Engineer: The target is a carrier domain-containing protein from Actinomycetes: MSETDNRMASETLLAWVVDECKQLGLRVTGGDDDFFEAGGTSLTAVKLIERAEREFGDDSLPADELFTDSRITDIVASIQRNTKPADAVTD

The starting nanobody is: QLQLVESGGGLVQAGGSMRLSCAASGSVSSSLRGWHRQAPGKQRELVAAILGSVAQYDDSVKGRFTISRDNTKNTVYLQMNSLKVEDTAVYYCARYVRRGGSYSWYWGQGTQVTVSS

Folding the sequences together gives this model.
């Protein structure tokens, strides 16, 4: 697994979060932006959480983590940390 | 268990086009999808990735390849235009999945694409 392949995967997730935030009306351009400083509210946070759960599964973006660590890079890390493993059972 | 099956490969002349398809079955916990390729004597490399409507490309295929998905069929496509001999490779569709505490790519069996001059 090359370092470049993992970097592109991480960049794609970051770009996805940025794009979803823009669709919600936020002024987000990159990972260092803060969801709430960019115009986020409790309502848009709930919408982002719902979109993350649709893409990554239940509980993939916990509300307490979003409200506590709200930079875009923190949101990416929260999603990665909370997405369930693909193969929970190994033979 | 996640299974990925590629189709659509074959022989094509340089400058031509080809569309690859990937069907997924089984339980899927990750939405990040990709296409990798492995040319003879080279390491497998990621050429395109998609999540929702967001797509990323390796510089070597930018402007020539397009990754897309059809959520109603759970199918991922790779449209390859302006093919070059250098694009000759086995192409694998892939998912970026979590196993234990880390993420890695999980690949299908692959489909051969051969670009002749």
């Amino acid at each position: 697994m090359s370092e470049t392949d993992n970097r592109m995967a991480s960049e794609t997730l970051l770009a996805w979060v940025v794009d979803e935030c823009k669709q919600l009306g936020l002024r987000v351009t990159g990972g260092d932006d803060d969801f709430f400083e960019a115009g986020g509210t409790s309502l848009t946070a709930v919408k982002l959480i719902e979109r993350a759960e649709r893409e990554f599964g239940d509980d993939s973006l916990p509300a307490d983590e979003l409200f506590t660590d709200s930079r875009i890079t923190d949101i990416v890390a929260s999603i990665q940390r909370n997405t369930k493993p693909a193969d929970a059972v190994t033979d | 268990q996640l299974q990925l099956v590629e189709s659509g490969g074959g022989l094509v002349q340089a400058g031509g086009s080809m569309r690859l398809s990937c069907a997924a079955s089984g339980s899927v916990s990750s939405s990040l999808r990709g296409w990798h390729r492995q040319a003879p004597g080279k390491q497998r490399e990621l050429v395109a990735a998609i999540l929702g409507s967001v797509a990323q490309y390796d510089d070597s295929v930018k402007g020539r390849f397009t990754i897309s998905r059809d959520n109603t069929k759970n199918t991922v496509y790779l449209q390859m235009n302006s093919l070059k001999v250098e694009d000759t490779a086995v192409y694998y569709c892939a998912r970026y999945v979590r196993r234990g505490g880390s993420y890695s790519w999980y690949w299908g069996q692959g489909t051969q694409v051969t670009v002749s001059s």

Analyst: All structures and binding effects here are inferred by computation, not measured.

Engineer: What does S30D/R98E do to the nanobody?

Analyst: It brings a large predicted loss. In CDR3, Arg98 hydrogen-bonds to the target backbone at Arg81, Thr83 and Ala86 and rests against Pro85, while Ser30 in CDR1 grazes target Glu55. The candidate has no reliable placement. Either new acid could be responsible, and the starting design remains the template.

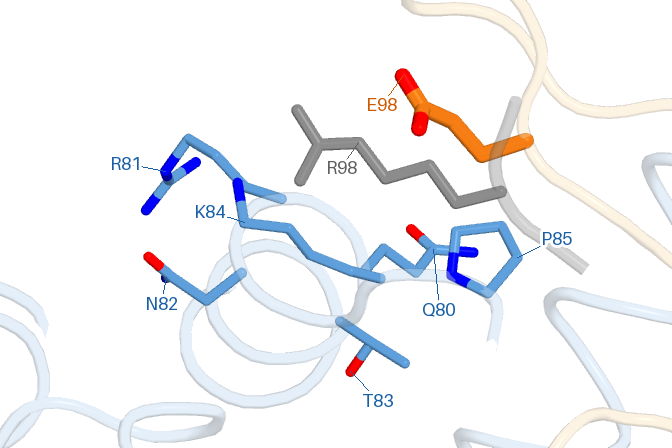
R98E beside target residues Gln80 to Pro85, with the old side chain gray, the new one orange and the target blue. Only one of the repeated predictions is pictured each time, with dashes for its possible hydrogen bonds; the discussion ignores those that don't recur across predictions.

Engineer: How about I50Y/G52S/R99K?

Analyst: The predicted effect is strongly negative, with no convincing pose. In CDR2, Ile50 skims target Thr12, and Gly52 skims target Trp16 and Glu55; Arg99 has no steady partner. Larger CDR2 side chains may crowd the interface, but no mutation is isolated.

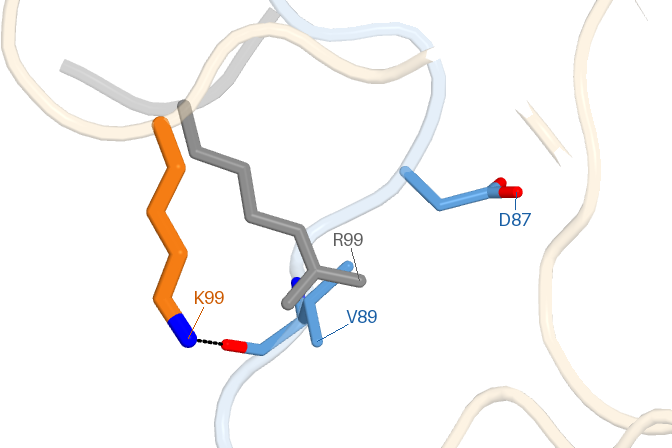
R99K with target Asp87 and Val89.

Engineer: And S53R alone?

Analyst: The modelled interface improves, making this the template. Ser53 in CDR2 hardly reaches target Asp19 and Gln23, whereas arginine forms a salt bridge with the first and packs against the second. Its length and charge plausibly outweigh binder Gln56 losing contact with target Met8.

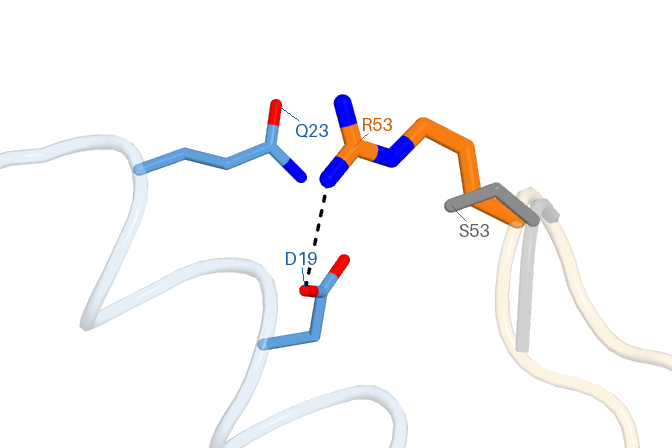
S53R with target Asp19 and Gln23.

Engineer: What happens with L51V/Y103W?

Analyst: Predicted binding is essentially unchanged, so the template stays. In CDR2, Val51 keeps leucine's contacts with target Trp16 and Phe56 but loses Leu13 and Glu55. In CDR3, Trp103 preserves tyrosine's packing and hydrogen bond at target Gln80 and adds Thr83. The two effects may cancel.

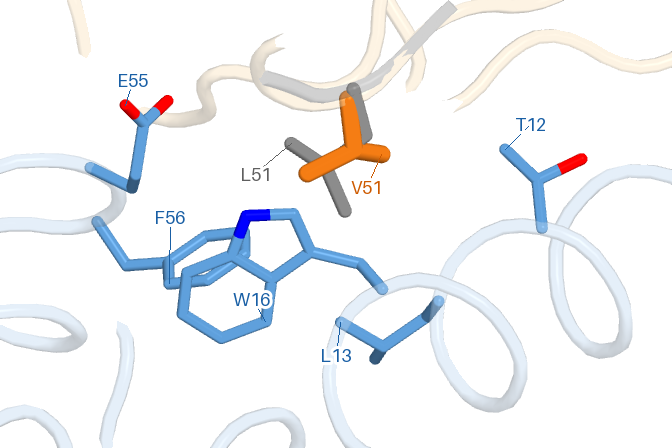
L51V with target Leu13, Trp16, Glu55 and Phe56.

Engineer: What about V97F?

Analyst: It is predicted to weaken binding greatly. Either side chain at this CDR3 position lies against target Ala86, and binder Tyr103 even gains a hydrogen bond to target Thr83. The contacts do not explain the loss.

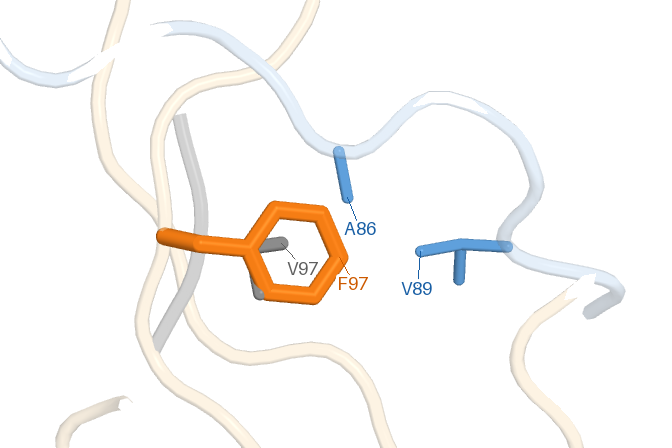
V97F with target Ala86 and Val89.

Engineer: How does R53W/Y103A/S104R fare?

Analyst: The modelled interface deteriorates sharply, leaving no dependable pose. The candidate removes the arginine paired with target Asp19 and the ring against target Gln80, and adds charge where Ser104 has no steady contact. Both removals could matter.

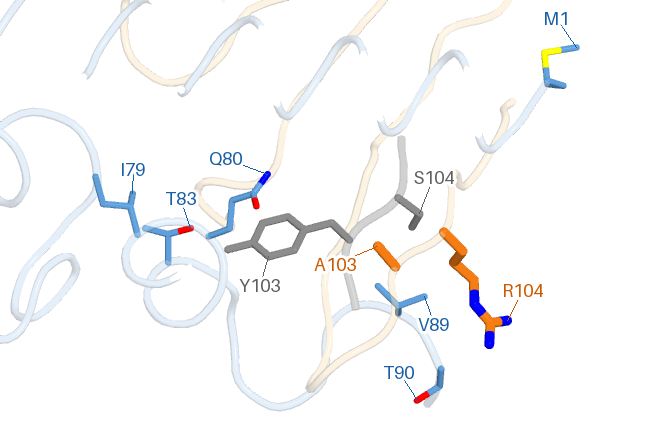
Y103A/S104R with target residues including Gln80, Thr83 and Val89.

Engineer: And L51V/Y96L?

Analyst: That is a large predicted loss. Val51 still meets the target's hydrophobic patch, but Leu96 in CDR3 touches target Met1 instead of tyrosine's partner, Ala9. Binder Trp105 loses Ala9 too, and new polar contacts elsewhere fail to compensate. Since L51V is tolerated alongside Y103W, suspicion falls on Y96L, without proof.

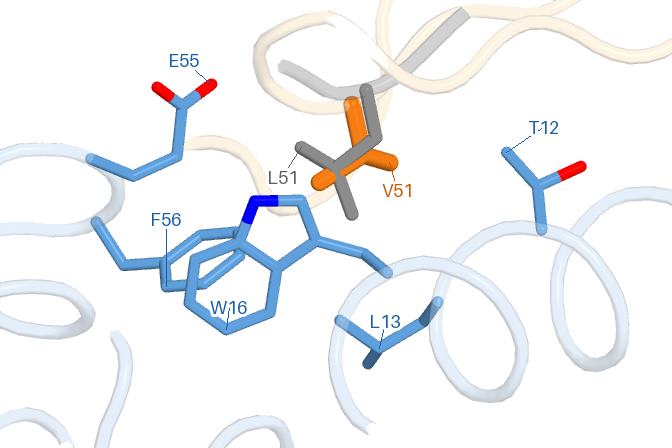
L51V with target Thr12, Leu13, Trp16 and Phe56.

Engineer: What does V28W/R98Q give?

Analyst: The predicted effect is negative. Gln98 keeps the backbone-to-backbone bond with target Ala86 but drops arginine's contacts with Arg81, Thr83 and Pro85, perhaps for lack of reach. In CDR1, Trp28 also gives up valine's packing against target Ala86, so both mutations may contribute.

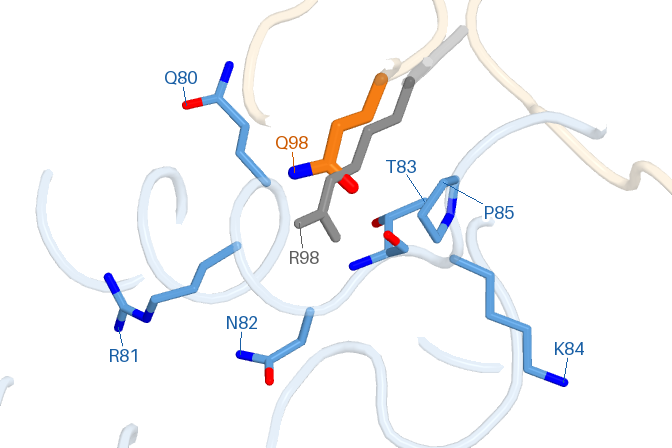
R98Q with target Gln80 to Pro85.

Engineer: What about Q56L/Y57H/R99Q?

Analyst: It is predicted to weaken binding severely, and cannot be placed with confidence. In the template, CDR2's Gln56 hydrogen-bonds to the backbone of target Glu11 and packs against Glu11 and Thr12. Leucine's side chain cannot make that bond, a possible cause. Tyr57 and Arg99 only brush target Met8 and Val89, respectively.

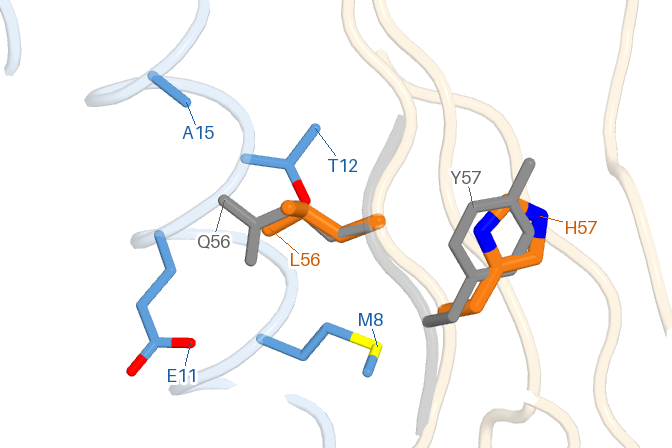
Q56L/Y57H with target Met8, Glu11, Thr12 and Ala15.

Engineer: And L32Q/R53H/Q56T?

Analyst: This is a predicted gain and becomes the template. In CDR1, Gln32 retains leucine's packing against target Ala9 and Thr12, adding hydrogen bonds to Thr12 and the Ala9 backbone. Thr56 trades glutamine's bond to target Glu11 for one to Thr12. His53 has no steady partner, so the bridge to target Asp19 goes, as does binder Arg69's bridge to target Glu55. Satisfying the polar groups around Thr12 may outweigh these losses, though the mutations share the credit.

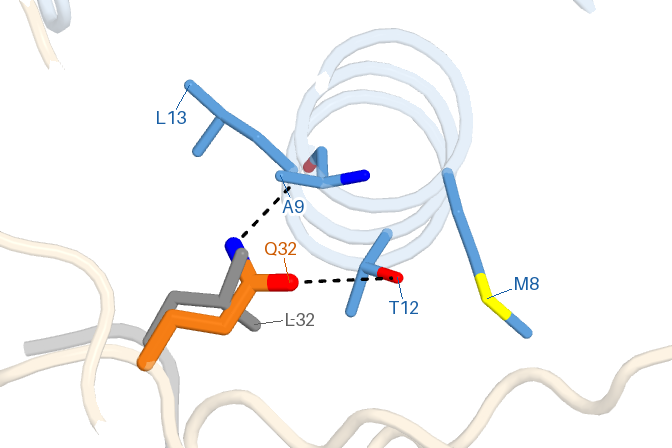
L32Q with target Met8, Ala9, Thr12 and Leu13.

Engineer: How does S29G/Y103W compare?

Analyst: It is predicted to strengthen binding, and both mutations enter the template. Position 29 in CDR1 has no steady contact before or after. Trp103 keeps the packing and backbone bond at target Gln80 while extending onto Thr83. The broader ring may help, as may glycine's flexibility.

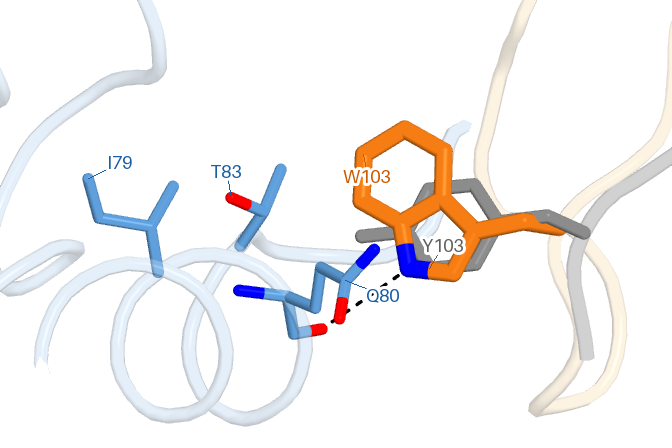
Y103W with target Ile79, Gln80 and Thr83.

Engineer: What comes of L51N/G52Y/R98I?

Analyst: A large predicted loss, without a trustworthy pose. Asparagine puts a polar group where Leu51 meets target Leu13, Trp16 and Phe56. Tyrosine adds bulk at Gly52, and isoleucine cannot supply Arg98's side-chain hydrogen bonds. Any of these could hurt.

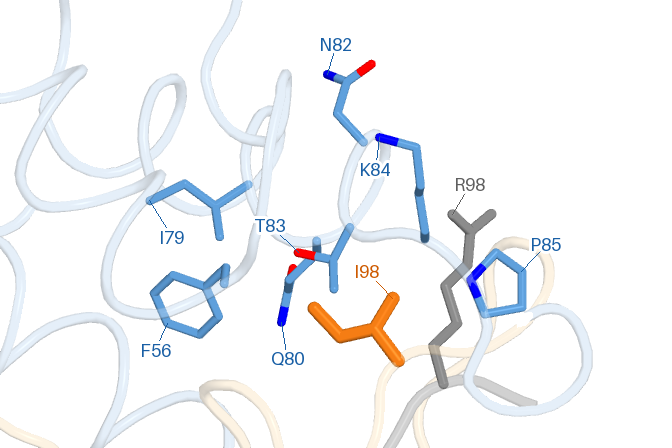
R98I laid onto the template's pose, with target residues including Gln80, Thr83 and Pro85.

Engineer: And Y57F/D58Y/R99K?

Analyst: The predicted effect is neutral, and the template stands. Binder positions 57 and 58 stay at the fringe, near target Met8. Lys99 turns arginine's glancing contact with target Asp87 into a salt bridge, perhaps too exposed to water to add much.

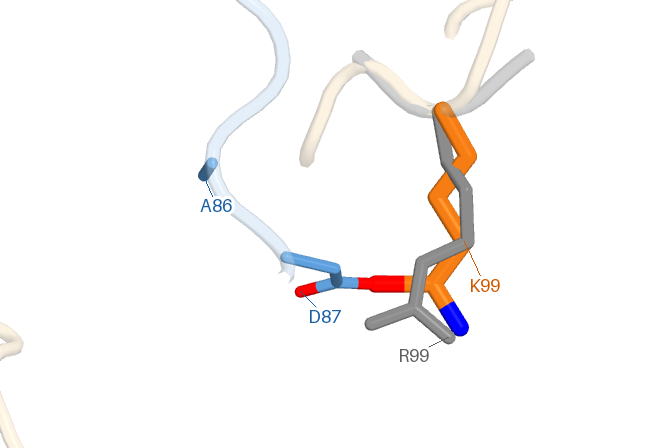
R99K with target Ala86 and Asp87.

Engineer: What about G52R/R98V?

Analyst: The modelled interface deteriorates badly. Unlike glycine, Arg52 bridges to target Glu55, but it also approaches the like charge of target Arg54. Val98 lies against target Thr83, Lys84 and Pro85 without any of arginine's hydrogen bonds. Repulsion and lost bonding probably outweigh the additions, including a bond from binder His53 to target Asp19.

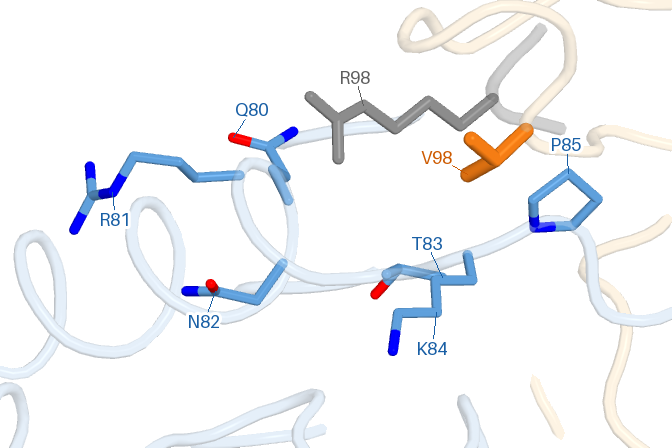
R98V with target Gln80 to Pro85.

Engineer: What does T56Q do alone?

Analyst: Predicted binding holds level, so Thr56 stays. Glutamine loses the hydrogen bond to target Thr12 but packs against both Thr12 and Met8. This suggests Q56T is not the main source of the gain from L32Q/R53H/Q56T.

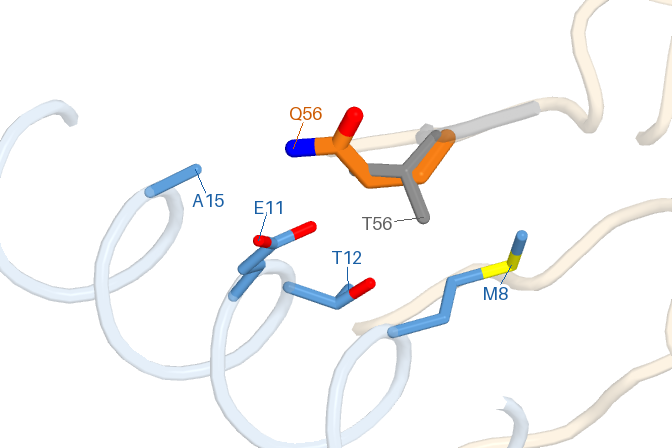
T56Q with target Met8, Glu11, Thr12 and Ala15.

Engineer: And V54Y/T56M?

Analyst: The predicted effect is strongly negative. In CDR2, Val54 nestles against target Ala15, Trp16 and Asp19; tyrosine loses Trp16, perhaps because it is too big. Met56 touches target Met8, Glu11 and Thr12 but forfeits the hydrogen bond. Their contributions cannot be separated.

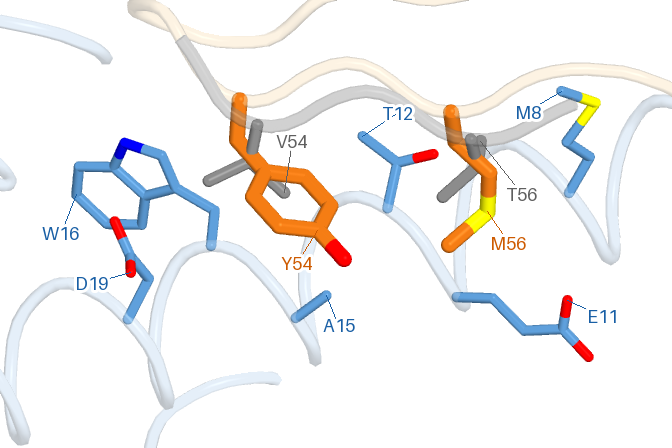
V54Y/T56M with target residues including Thr12, Ala15, Trp16 and Asp19.

Engineer: How about H53R?

Analyst: There is no appreciable predicted change, and His53 stays. Arginine restores the bridge to target Asp19 and the packing against Gln23, which histidine lacks, so the contacts do not explain the tie. Together with T56Q, this points toward L32Q as the likely source of the earlier gain.

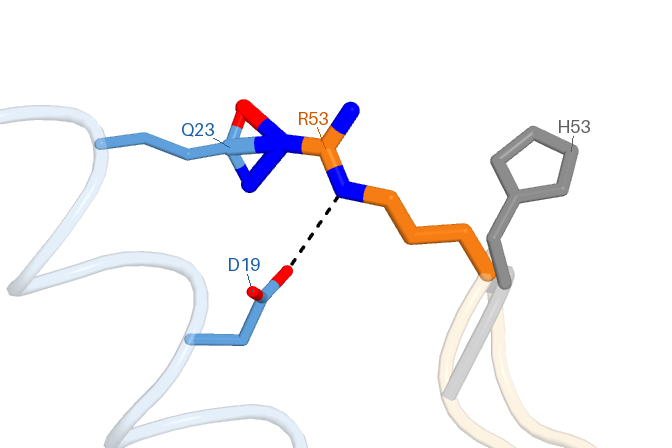
H53R with target Asp19 and Gln23.

Engineer: Which candidate ranks best overall?

Analyst: The template carrying S29G/L32Q/S53H/Q56T/Y103W, a large predicted gain over the start, with a confidently modelled interface: QLQLVESGGGLVQAGGSMRLSCAASGSVGSSQRGWHRQAPGKQRELVAAILGHVATYDDSVKGRFTISRDNTKNTVYLQMNSLKVEDTAVYYCARYVRRGGSWSWYWGQGTQVTVSS

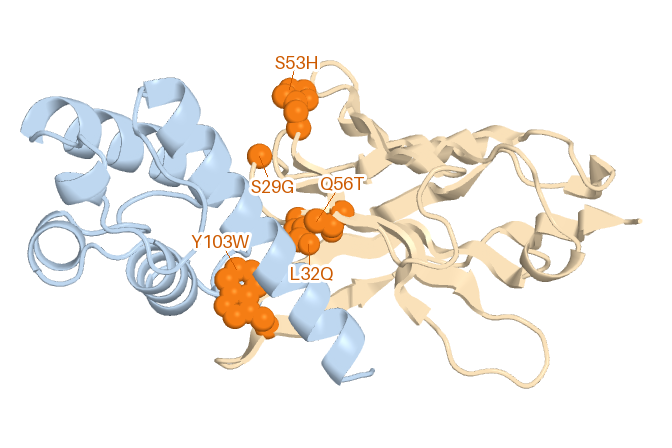
The final complex, with the target pale blue, the binder pale orange and side chains differing from the start as orange spheres.

Engineer: What does this target want from a binder?

Analyst: The predictions favor compact hydrophobic side chains in CDR2: Leu51 against target Leu13, Trp16 and Phe56, and Val54 against target Ala15 and Trp16. Around target Thr12 they favor polar partners, namely Gln32 and either threonine or glutamine at 56. Histidine and arginine serve equally at 53.

In CDR3, they favor Arg98 bonding to the target backbone, valine at 97, and aromatics: Trp103 against target Gln80 and Thr83, with Tyr96 and Trp105 over target Ala9. Framework Leu46 also meets target Asp5 and Met8.

They disfavor phenylalanine at 97 and, judging only from combined mutations, replacing Arg98, enlarging Gly52 or Val54, removing the rings at 96 or 103, and making 56 nonpolar. An extra salt bridge does not guarantee a predicted gain.